Edits to a minibinder against ferrous iron transport protein A

The starting design is a 91-residue minibinder that lays its second and third helices, and the tail after them, against ferrous iron transport protein A from Prosthecochloris. All structures and binding outcomes here come from computation, and none has been measured.

Target sequence: MKLLSTLCNGETGIISQFIPPHKPIQAYGKQARARHRLTAQRMRENGFTEGEKITMLQNEGAGPLVIRINTRQTVLVRSVAEQIVVQSPDKTGNRR

Starting design: MSIKEKLEKIMEKLEKQIDYIETNKLSFEEYYEIAEEAQKFLDILIELAEEIDEDDEEAYETLEEAYEILEGAFIVYATGLNKEGREFMSQ

In silico complex, binder last:
């Protein structure tokens, strides 16, 4: 399992799934799980969907990240990147 | 100040930041600083969650609301930059 937050500068990953925060809120179990599903839905609605390619532009090991998704650059809060699992690009997937 | 009141102040700050981002063009440095502040608010929410009395349902409900807003703020920051299509790291 490889998190978006672990990509080095210049690396590309393909979004494969979303997971709970690394440091979960001290909340009720059901409420915490429901919140995680809501976060993933919000990410998808804003363009962070499974299968999208993300290129790491700036990762200093702490603080926010700078990424490229599609043709745009954005600042991404590290705690969000820690909830995104990526996979190495599949060379056969590039045939499209 | 009660836990609920502290949570409500955090929510007000986050809502203002979201509105500011959605209505203004910000520099890369401004977006980066706002993202850093958002990460600090998450740490504060975790600390406050540990202080809530076990039977204080109202404080837990307010905490859930604050966390939902914070998650929205995290997503808005990323999508706000995407909507503008700016290139910050050209070289």
């Amino acid at each position: 399992m490889k998190l978006l937050s672990t990509l080095c500068n210049g690396e590309t990953g393909i979004i494969s799934q979303f997971i709970p925060p690394h440091k979960p809120i001290q909340a009720y179990g059901k409420q915490a799980r429901a919140r995680h599903r809501l976060t993933a839905q919000r990410m998808r609605e804003n363009g962070f969907t499974e299968g999208e390619k993300i290129t790491m532009l700036q990762n200093e090991g702490a603080g926010p990240l700078v990424i490229r998704i599609n043709t745009r650059q954005t600042v991404l809060v590290r705690s969000v990147a820690e909830q995104i699992v990526v996979q190495s690009p599949d060379k056969t997937g590039n045939r499209r | 100040m009660s836990i609920k009141e502290k949570l409500e102040k955090i929510m007000e700050k986050l809502e203002k930041q979201i509105d500011y981002i959605e209505t203004n063009k910000l520099s890369f440095e401004e977006y980066y600083e706002i993202a850093e502040e958002a990460q600090k608010f998450l740490d504060i929410l975790i600390e406050l969650a540990e202080e809530i009395d076990e039977d204080d349902e109202e404080a837990y409900e307010t905490l859930e609301e604050a966390y939902e807003i914070l998650e929205g703020a995290f997503i808005v920051y990323a999508t706000g930059l995407n909507k503008e299509g700016r290139e910050f790291m050209s070289q």

On helix 2, binder F28, Y32, A35, E36 and Q39 cover the target's G63–P64 loop and nearby valines. Helix 3 crosses the target helix bearing R35, T39, R42 and N46, and the tail runs beside target R72 and Q73. Each round edits the current lead, the best design so far, and is compared with it. All edits are in the binder.

Round 1. Q39N and A78M are made together. Binder Q39 lies against target G63, P64 and V77 and hydrogen-bonds to the R78 backbone, while binder A78 touches target F48 and bonds through its backbone to T74. Relative to the current lead, predicted affinity is sharply lowered, and the complex cannot be modelled reliably. Asparagine may be too short to reach the target backbone, or methionine too large for an alanine's space.

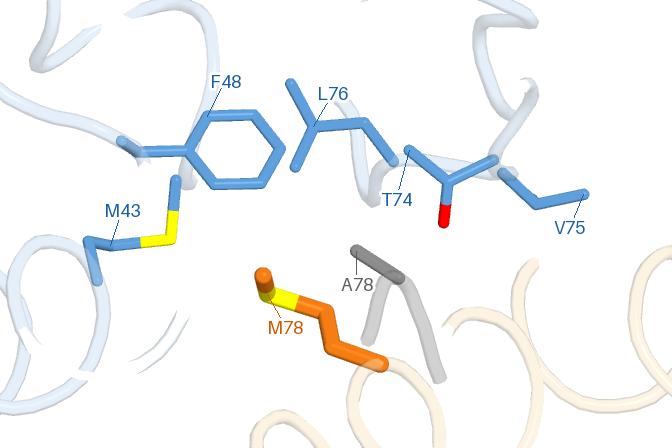
A78M beside target M43, F48 and T74, with the old side chain gray, the new one orange and target residues blue. Each close-up shows one of several predicted models, with close polar atoms joined by dashes; a bond that most other predictions lack is treated as absent in the text.

Round 2. Q39H again alters the residue bonded to target R78, and Y60A removes a ring that rests on target Y28. Swapped into the current lead, the pair severely impairs predicted binding, leaving the binder's placement uncertain. A rigid histidine may miss the hydrogen bond, and alanine offers little surface to a tyrosine, but the two effects cannot be separated.

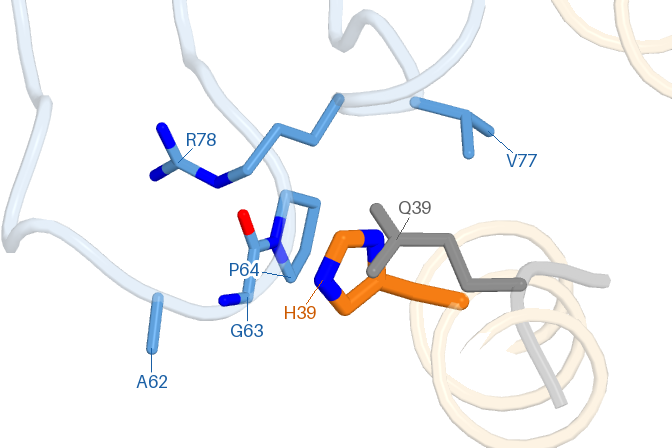
Q39H with target G63, P64, V77 and R78.

Round 3. Y32L replaces a tyrosine that covers target P64 and hydrogen-bonds to its backbone, and A49L enlarges a residue that grazes target I25. The mutant is expected to bind far less avidly than the current lead. No dependable arrangement emerges. Losing the ring against proline, or crowding near the target isoleucine, could be responsible.

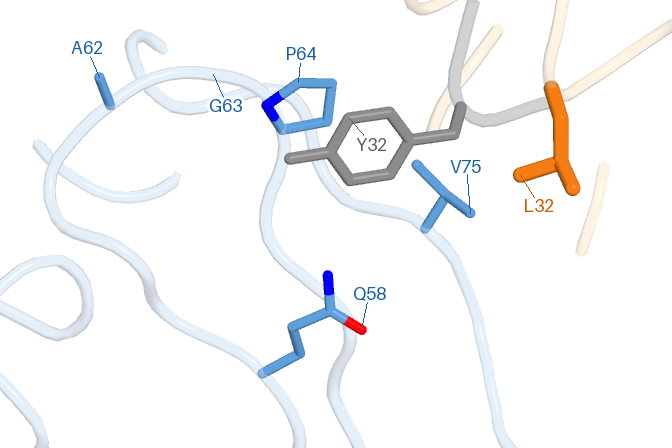
Y32L with target Q58, G63, P64 and V75.

Round 4. L42F and A49V enlarge two helix 2 residues that lightly touch target I25, the leucine also brushing target S79. In the prediction, this variant seems to bind less strongly than the current lead. Its placement is too uncertain to read contacts from, though this side of the helix may have little spare room.

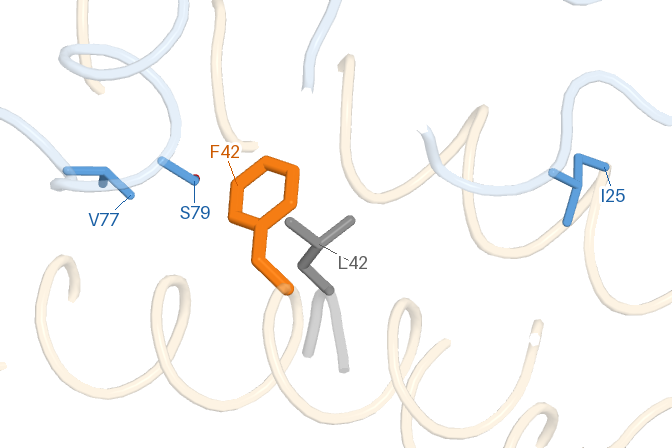
L42F with target I25, V77 and S79.

Round 5. E36R reverses the charge of a residue resting on target P64. Computed binding is essentially unaltered, and the edit is not kept. The arginine also lies against the proline, probably because either side chain can offer its aliphatic stem. Elsewhere, binder Y32 gains target V66 and V75, while binder E68 loses its salt bridge to target R42.

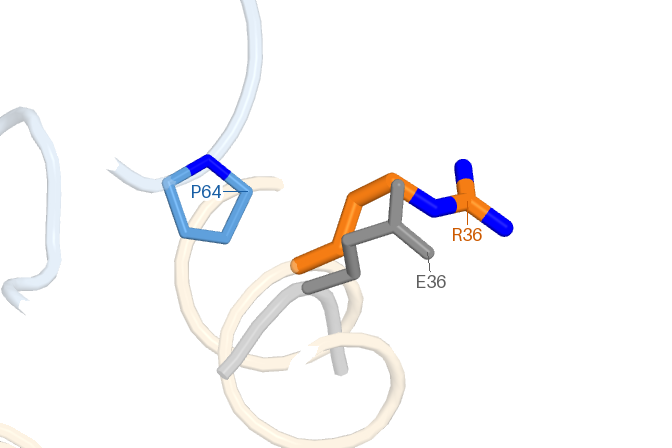
E36R beside target P64.

Round 6. Q39E puts an acid at the position bonded to target R78, and Y67V shrinks a residue lying on target I25 and R35. Predicted affinity is higher, and this variant becomes the current lead. Binder E39 keeps all the glutamine's contacts, and binder V67 retains only target I25. Binder L42 picks up target K23, although the salt bridge from binder E68 to target R42 goes. A carboxylate of glutamine's length may accept the backbone hydrogen bond better, and valine may let the helix settle, but neither edit is tested alone.

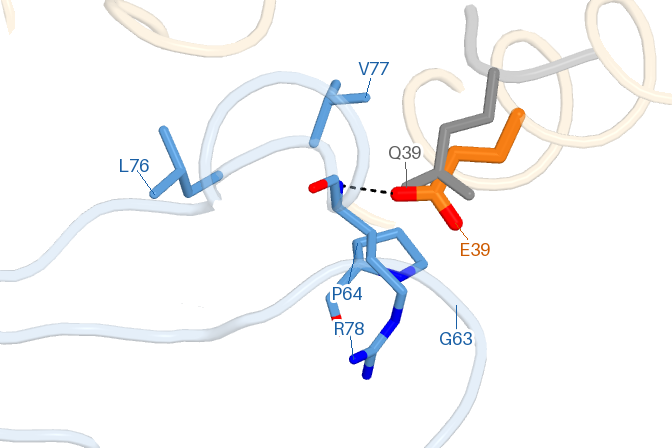
Q39E with target G63, P64, V77 and R78.

Round 7. E71T shortens a glutamate that, in the current lead, hydrogen-bonds to target Q26 and forms a salt bridge with target R35. Predicted affinity is lowered. The threonine only leans on target T39, and binder N82 loses its hold on target Q73. Threonine presumably lacks both the reach and the charge to serve the glutamate's partners.

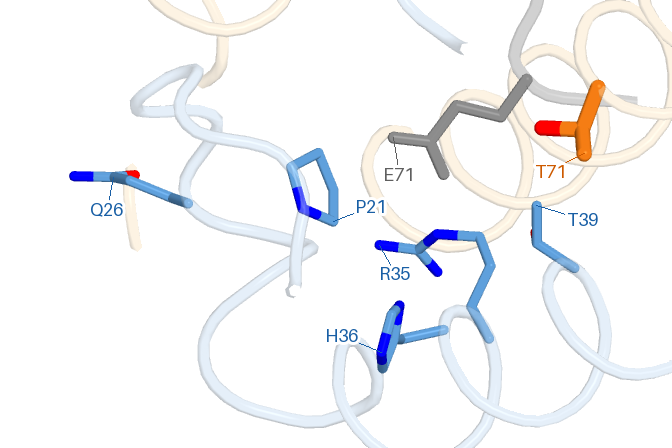
E71T with target Q26, R35, H36 and T39.

Round 8. G80T adds a side chain just past helix 3, where the glycine skims target T74. The change boosts predicted binding and is carried forward. The threonine has no lasting target contact, but binder M89 gains target L57 and a backbone hydrogen bond to Q73, while a few other contacts fade. The benefit may be indirect, with a less flexible residue helping to position the tail.

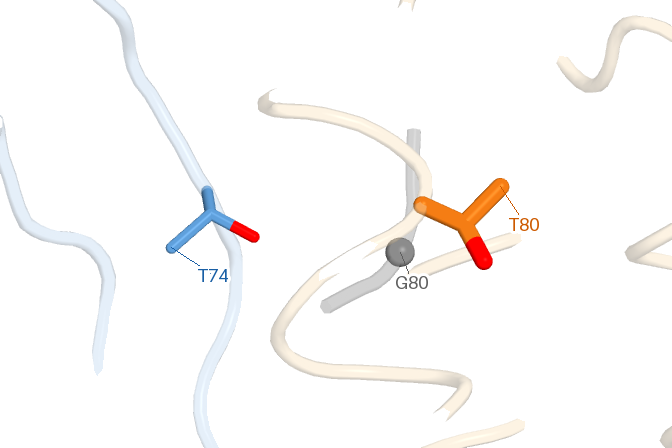
G80T near target T74.

Round 9. E71T is tried on the lead that now carries G80T, where the glutamate still engages target Q26 and R35. The mutant should, by prediction, bind far less avidly. The threonine only grazes target R35 and T39, and new contacts from binder L63 and Y77 do not compensate. Two losses from this single edit suggest that the glutamate's polar bonds matter.

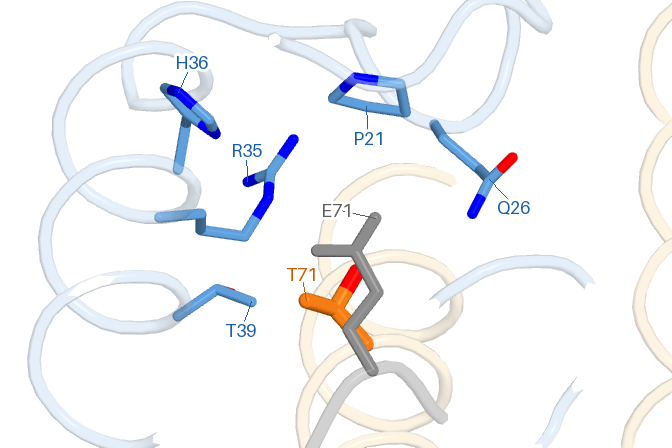
E71T with target P21, Q26, R35 and T39.

Round 10. E68R reverses the charge of a residue lying against target R35, and K83N shortens one that brushes target N46 and R72. The modelled variant appears to bind much less strongly than the current lead. Binder R68 keeps only a faint touch on target R35, and binder N83 on target R72. Binder L42 loses target K23 and Q26. Repulsion between the new arginine and the target's basic helix is plausible, though K83N may contribute.

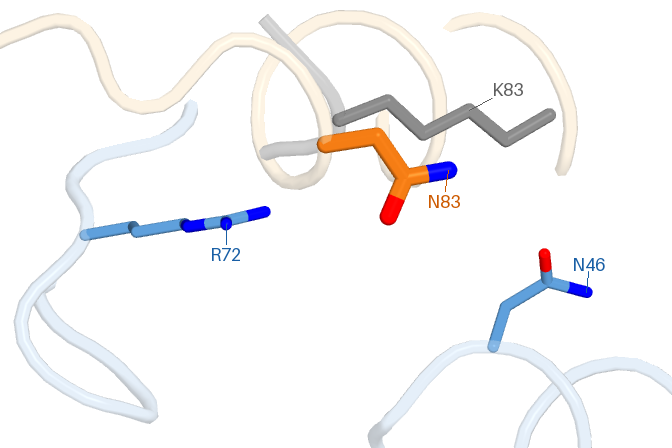
K83N near target N46 and R72.

Round 11. Y32L removes the ring now resting on target P64 and V66, and L81Q makes polar a residue lying on target T74 and V75. The computed result is weaker binding. Binder L32 touches target P64 and V75, while binder Q81 keeps the leucine's partners and adds a hydrogen bond to the V75 backbone. However, binder A78 and M89 lose their backbone bonds to target T74 and Q73, which may outweigh that gain.

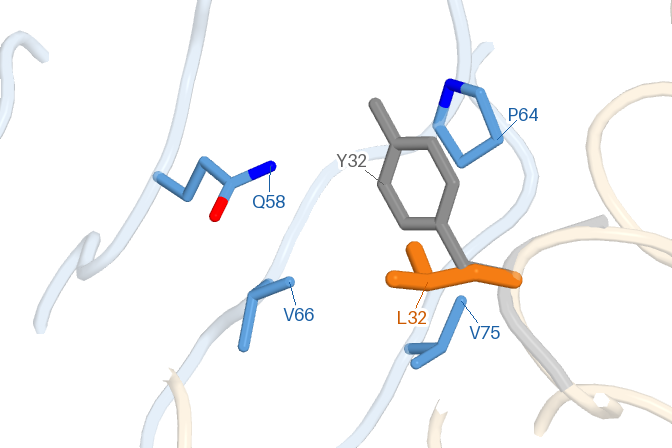
Y32L with target Q58, P64, V66 and V75.

Round 12. L42F, Y60F, E64R and E84Q are combined. Binder L42 contacts target K23, I25 and Q26, and binder Y60 meets target Y28. Binder E64 skims target Y28 through Q31 and R35, and binder E84 skims target R72. Predicted affinity is far lower, with no trustworthy model of the complex. Crowding by F42 would fit round 4, and an added arginine near target K30 and R35 may be repelled, but no edit can be singled out.

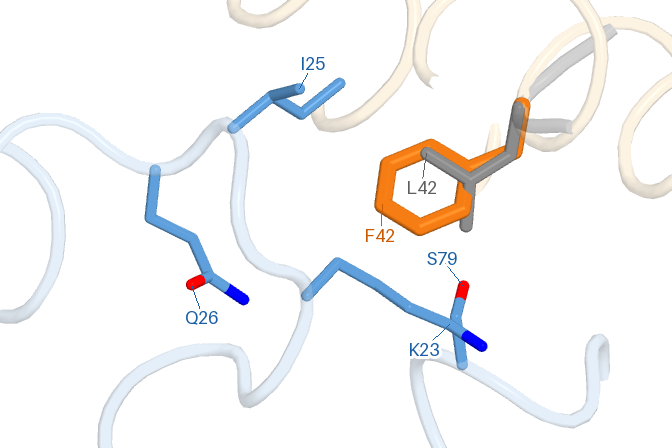
L42F with target K23, I25, Q26 and S79.

Round 13. E47K changes a residue with no regular target contact, and Q91N shortens the last residue, which brushes target L57 and R68. Predicted affinity is neither clearly raised nor lowered, and the lead stands. Neither new side chain holds on to the target, so both positions probably lie outside the working interface.

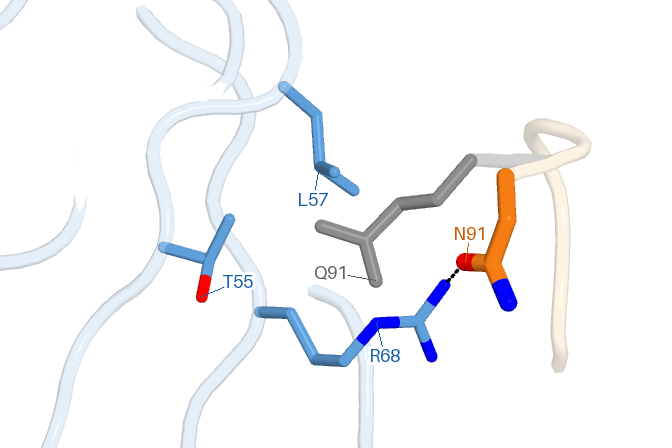
Q91N near target T55, L57 and R68.

Round 14. R86F places an aromatic ring in the tail, where the arginine lightly touches target Q73. The change impairs predicted binding. Binder F86 gains a backbone-to-backbone hydrogen bond with target Q73, and binder Y32 gains target V75. These added contacts do not explain the loss.

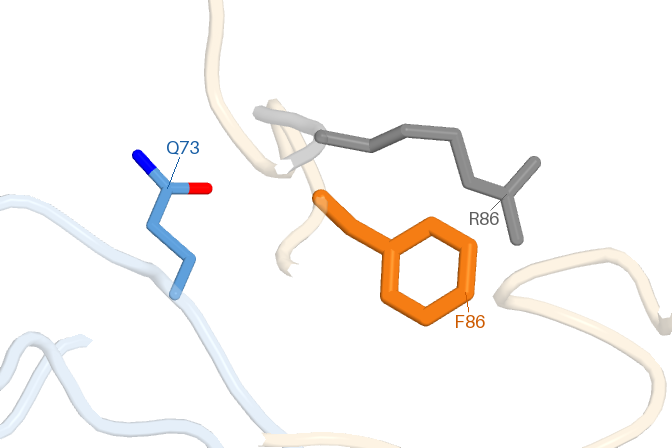
R86F beside target Q73.

Round 15. E84F replaces a tail glutamate that grazes target R72. The mutant is expected to bind much less avidly than the current lead. The phenylalanine finds no stable partner, binder F88 and M89 lose their backbone bonds to target Q73, and M89 leaves target L57. An exposed ring may unsettle the tail, or the acid may have helped by attracting the nearby arginine.

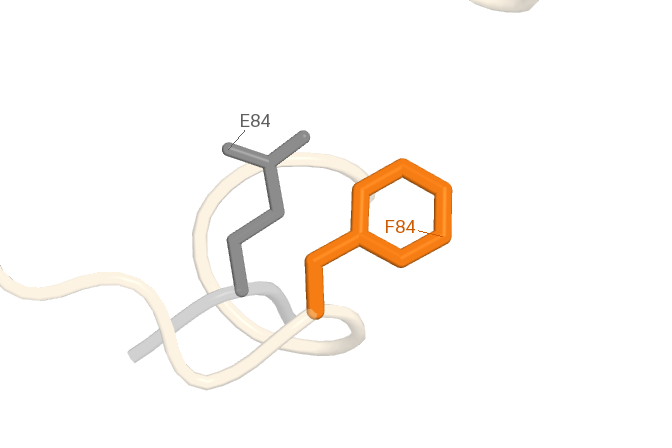
E84F, with no target residue close enough to be drawn.

Round 16. E68R, L81F, N82Q and E84K are combined. Binder E68 rests on target R35 and binder L81 on target T74 and V75. Binder N82 bonds through its backbone to target R72, which binder E84 brushes. This variant seems, as modelled, to bind far less strongly. Binder R68 loses steady contact, F81 shifts onto target I69 and R72 through T74, and Q82 and K84 only skim that arginine. Turning two acids into bases near target arginines is a likely cost, consistent with the earlier losses involving those positions.

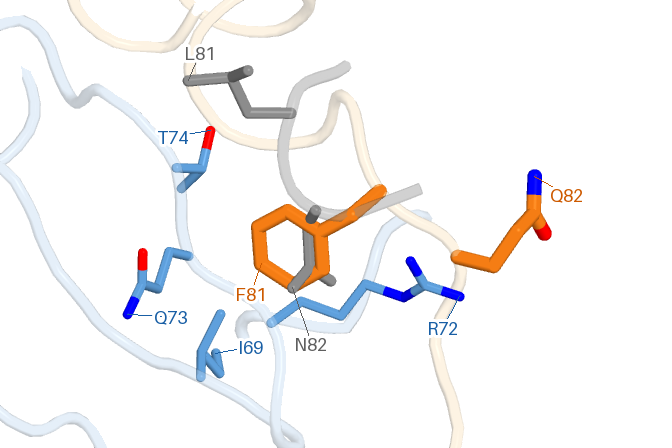
L81F and N82Q with target I69, R72, Q73 and T74, the old binder laid onto the new pose.

Round 17. Y31H, I75T, Y77L and T79I are made together. Binder Y31 has no consistent target contact, and binder Y77 grazes target T74, V75 and V77. Binder I75 lies on target T39, R42 and M43, and binder T79 on target N46. Computed binding is much tighter, and all four edits enter the lead. Binder H31 meets target T74 and V75, binder T75 keeps only target R42, and binder I79 stays on target N46. The backbones of binder L77 and T80 now bond to target T74, while binder A78 gains target M43 and binder L81 moves to target R72. Smaller side chains may let the end of helix 3 seat against the target strand, though the credit belongs to the set.

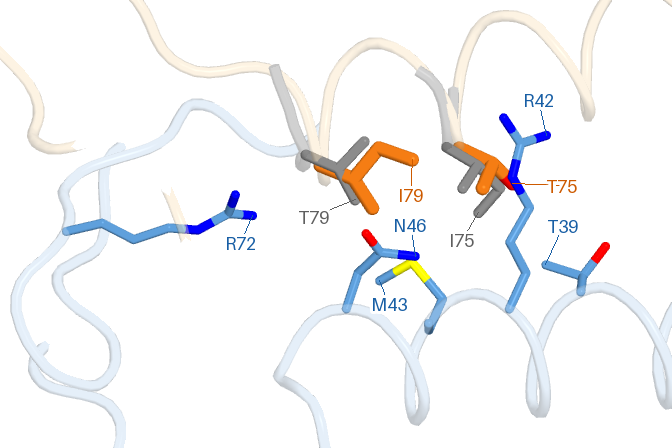
I75T and T79I with target T39, R42, M43 and N46.

Round 18. F88Q replaces a tail ring that has no persistent target contact in the current lead. Predicted affinity is similar, and the edit is not kept. The glutamine is equally detached, suggesting that this part of the tail now contributes little.

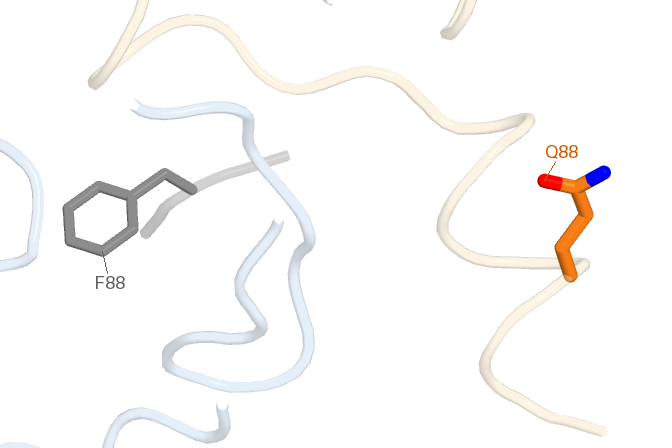
F88Q, with the old binder laid onto the new pose and no target residue near enough to draw.

Round 19. E39M replaces the glutamate that touches target G63, P64 and V77 and bonds to the R78 backbone. Relative to the current lead, predicted affinity is greatly lowered. Methionine touches all four residues but loses the hydrogen bond, and binder L42 and V67 slip off target Q26. Filling the space is apparently insufficient: the position seems to need a polar group with the reach of glutamate or glutamine, which also fits rounds 1 and 2.

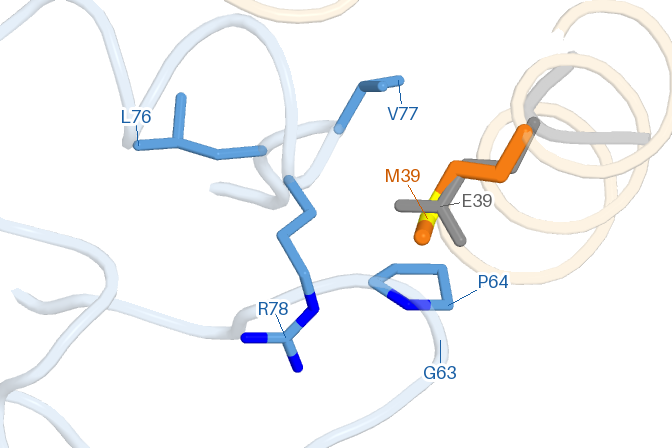
E39M with target G63, P64, V77 and R78.

The best design is the lead from round 17, carrying Y31H, Q39E, Y67V, I75T, Y77L, T79I and G80T. It is predicted to bind far more strongly than the starting design, and its interface is modelled with confidence.

Final design: MSIKEKLEKIMEKLEKQIDYIETNKLSFEEHYEIAEEAEKFLDILIELAEEIDEDDEEAYETLEEAVEILEGAFTVLAITLNKEGREFMSQ

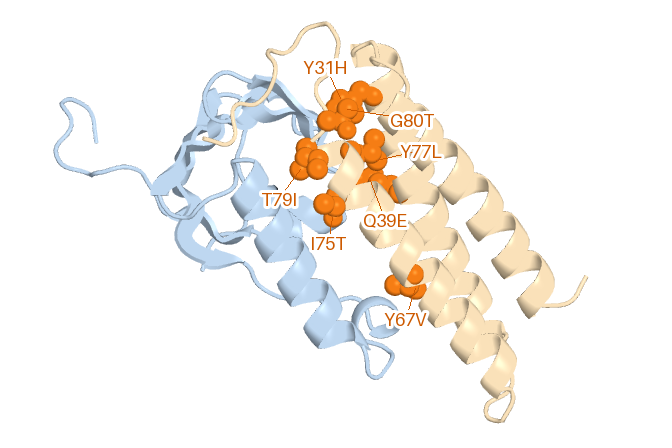
The final complex, with the target pale blue, the binder pale orange and side chains that differ from the start as orange spheres.

The predictions favor a binder with two long polar anchors, each supported by single edits: E39 reaching the backbone of target R78, and E71 engaging target Q26, H36 and R35. Around them, binder F28, Y32 and F74 lay aromatic rings over target P64, V66, V75, V77 and V80, while aliphatic L42, I46 and V67 cover target I25. Binder positions 77, 78 and 80 offer backbone hydrogen bonds to target T74. Threonine is favored over glycine at 80, and the set of H31, T75, L77 and I79 is favored as a whole.

The predictions disfavor a nonpolar residue at binder position 39, a short neutral one at 71, and phenylalanine at 84 or 86. With less certainty, because the edits came in groups, they also disfavor leucine at 32, extra bulk at 42, 49 and 78, and positive charge at 64, 68 and 84, near the target's arginines. Binder positions 36, 47, 88 and 91 appear tolerant of the changes tried.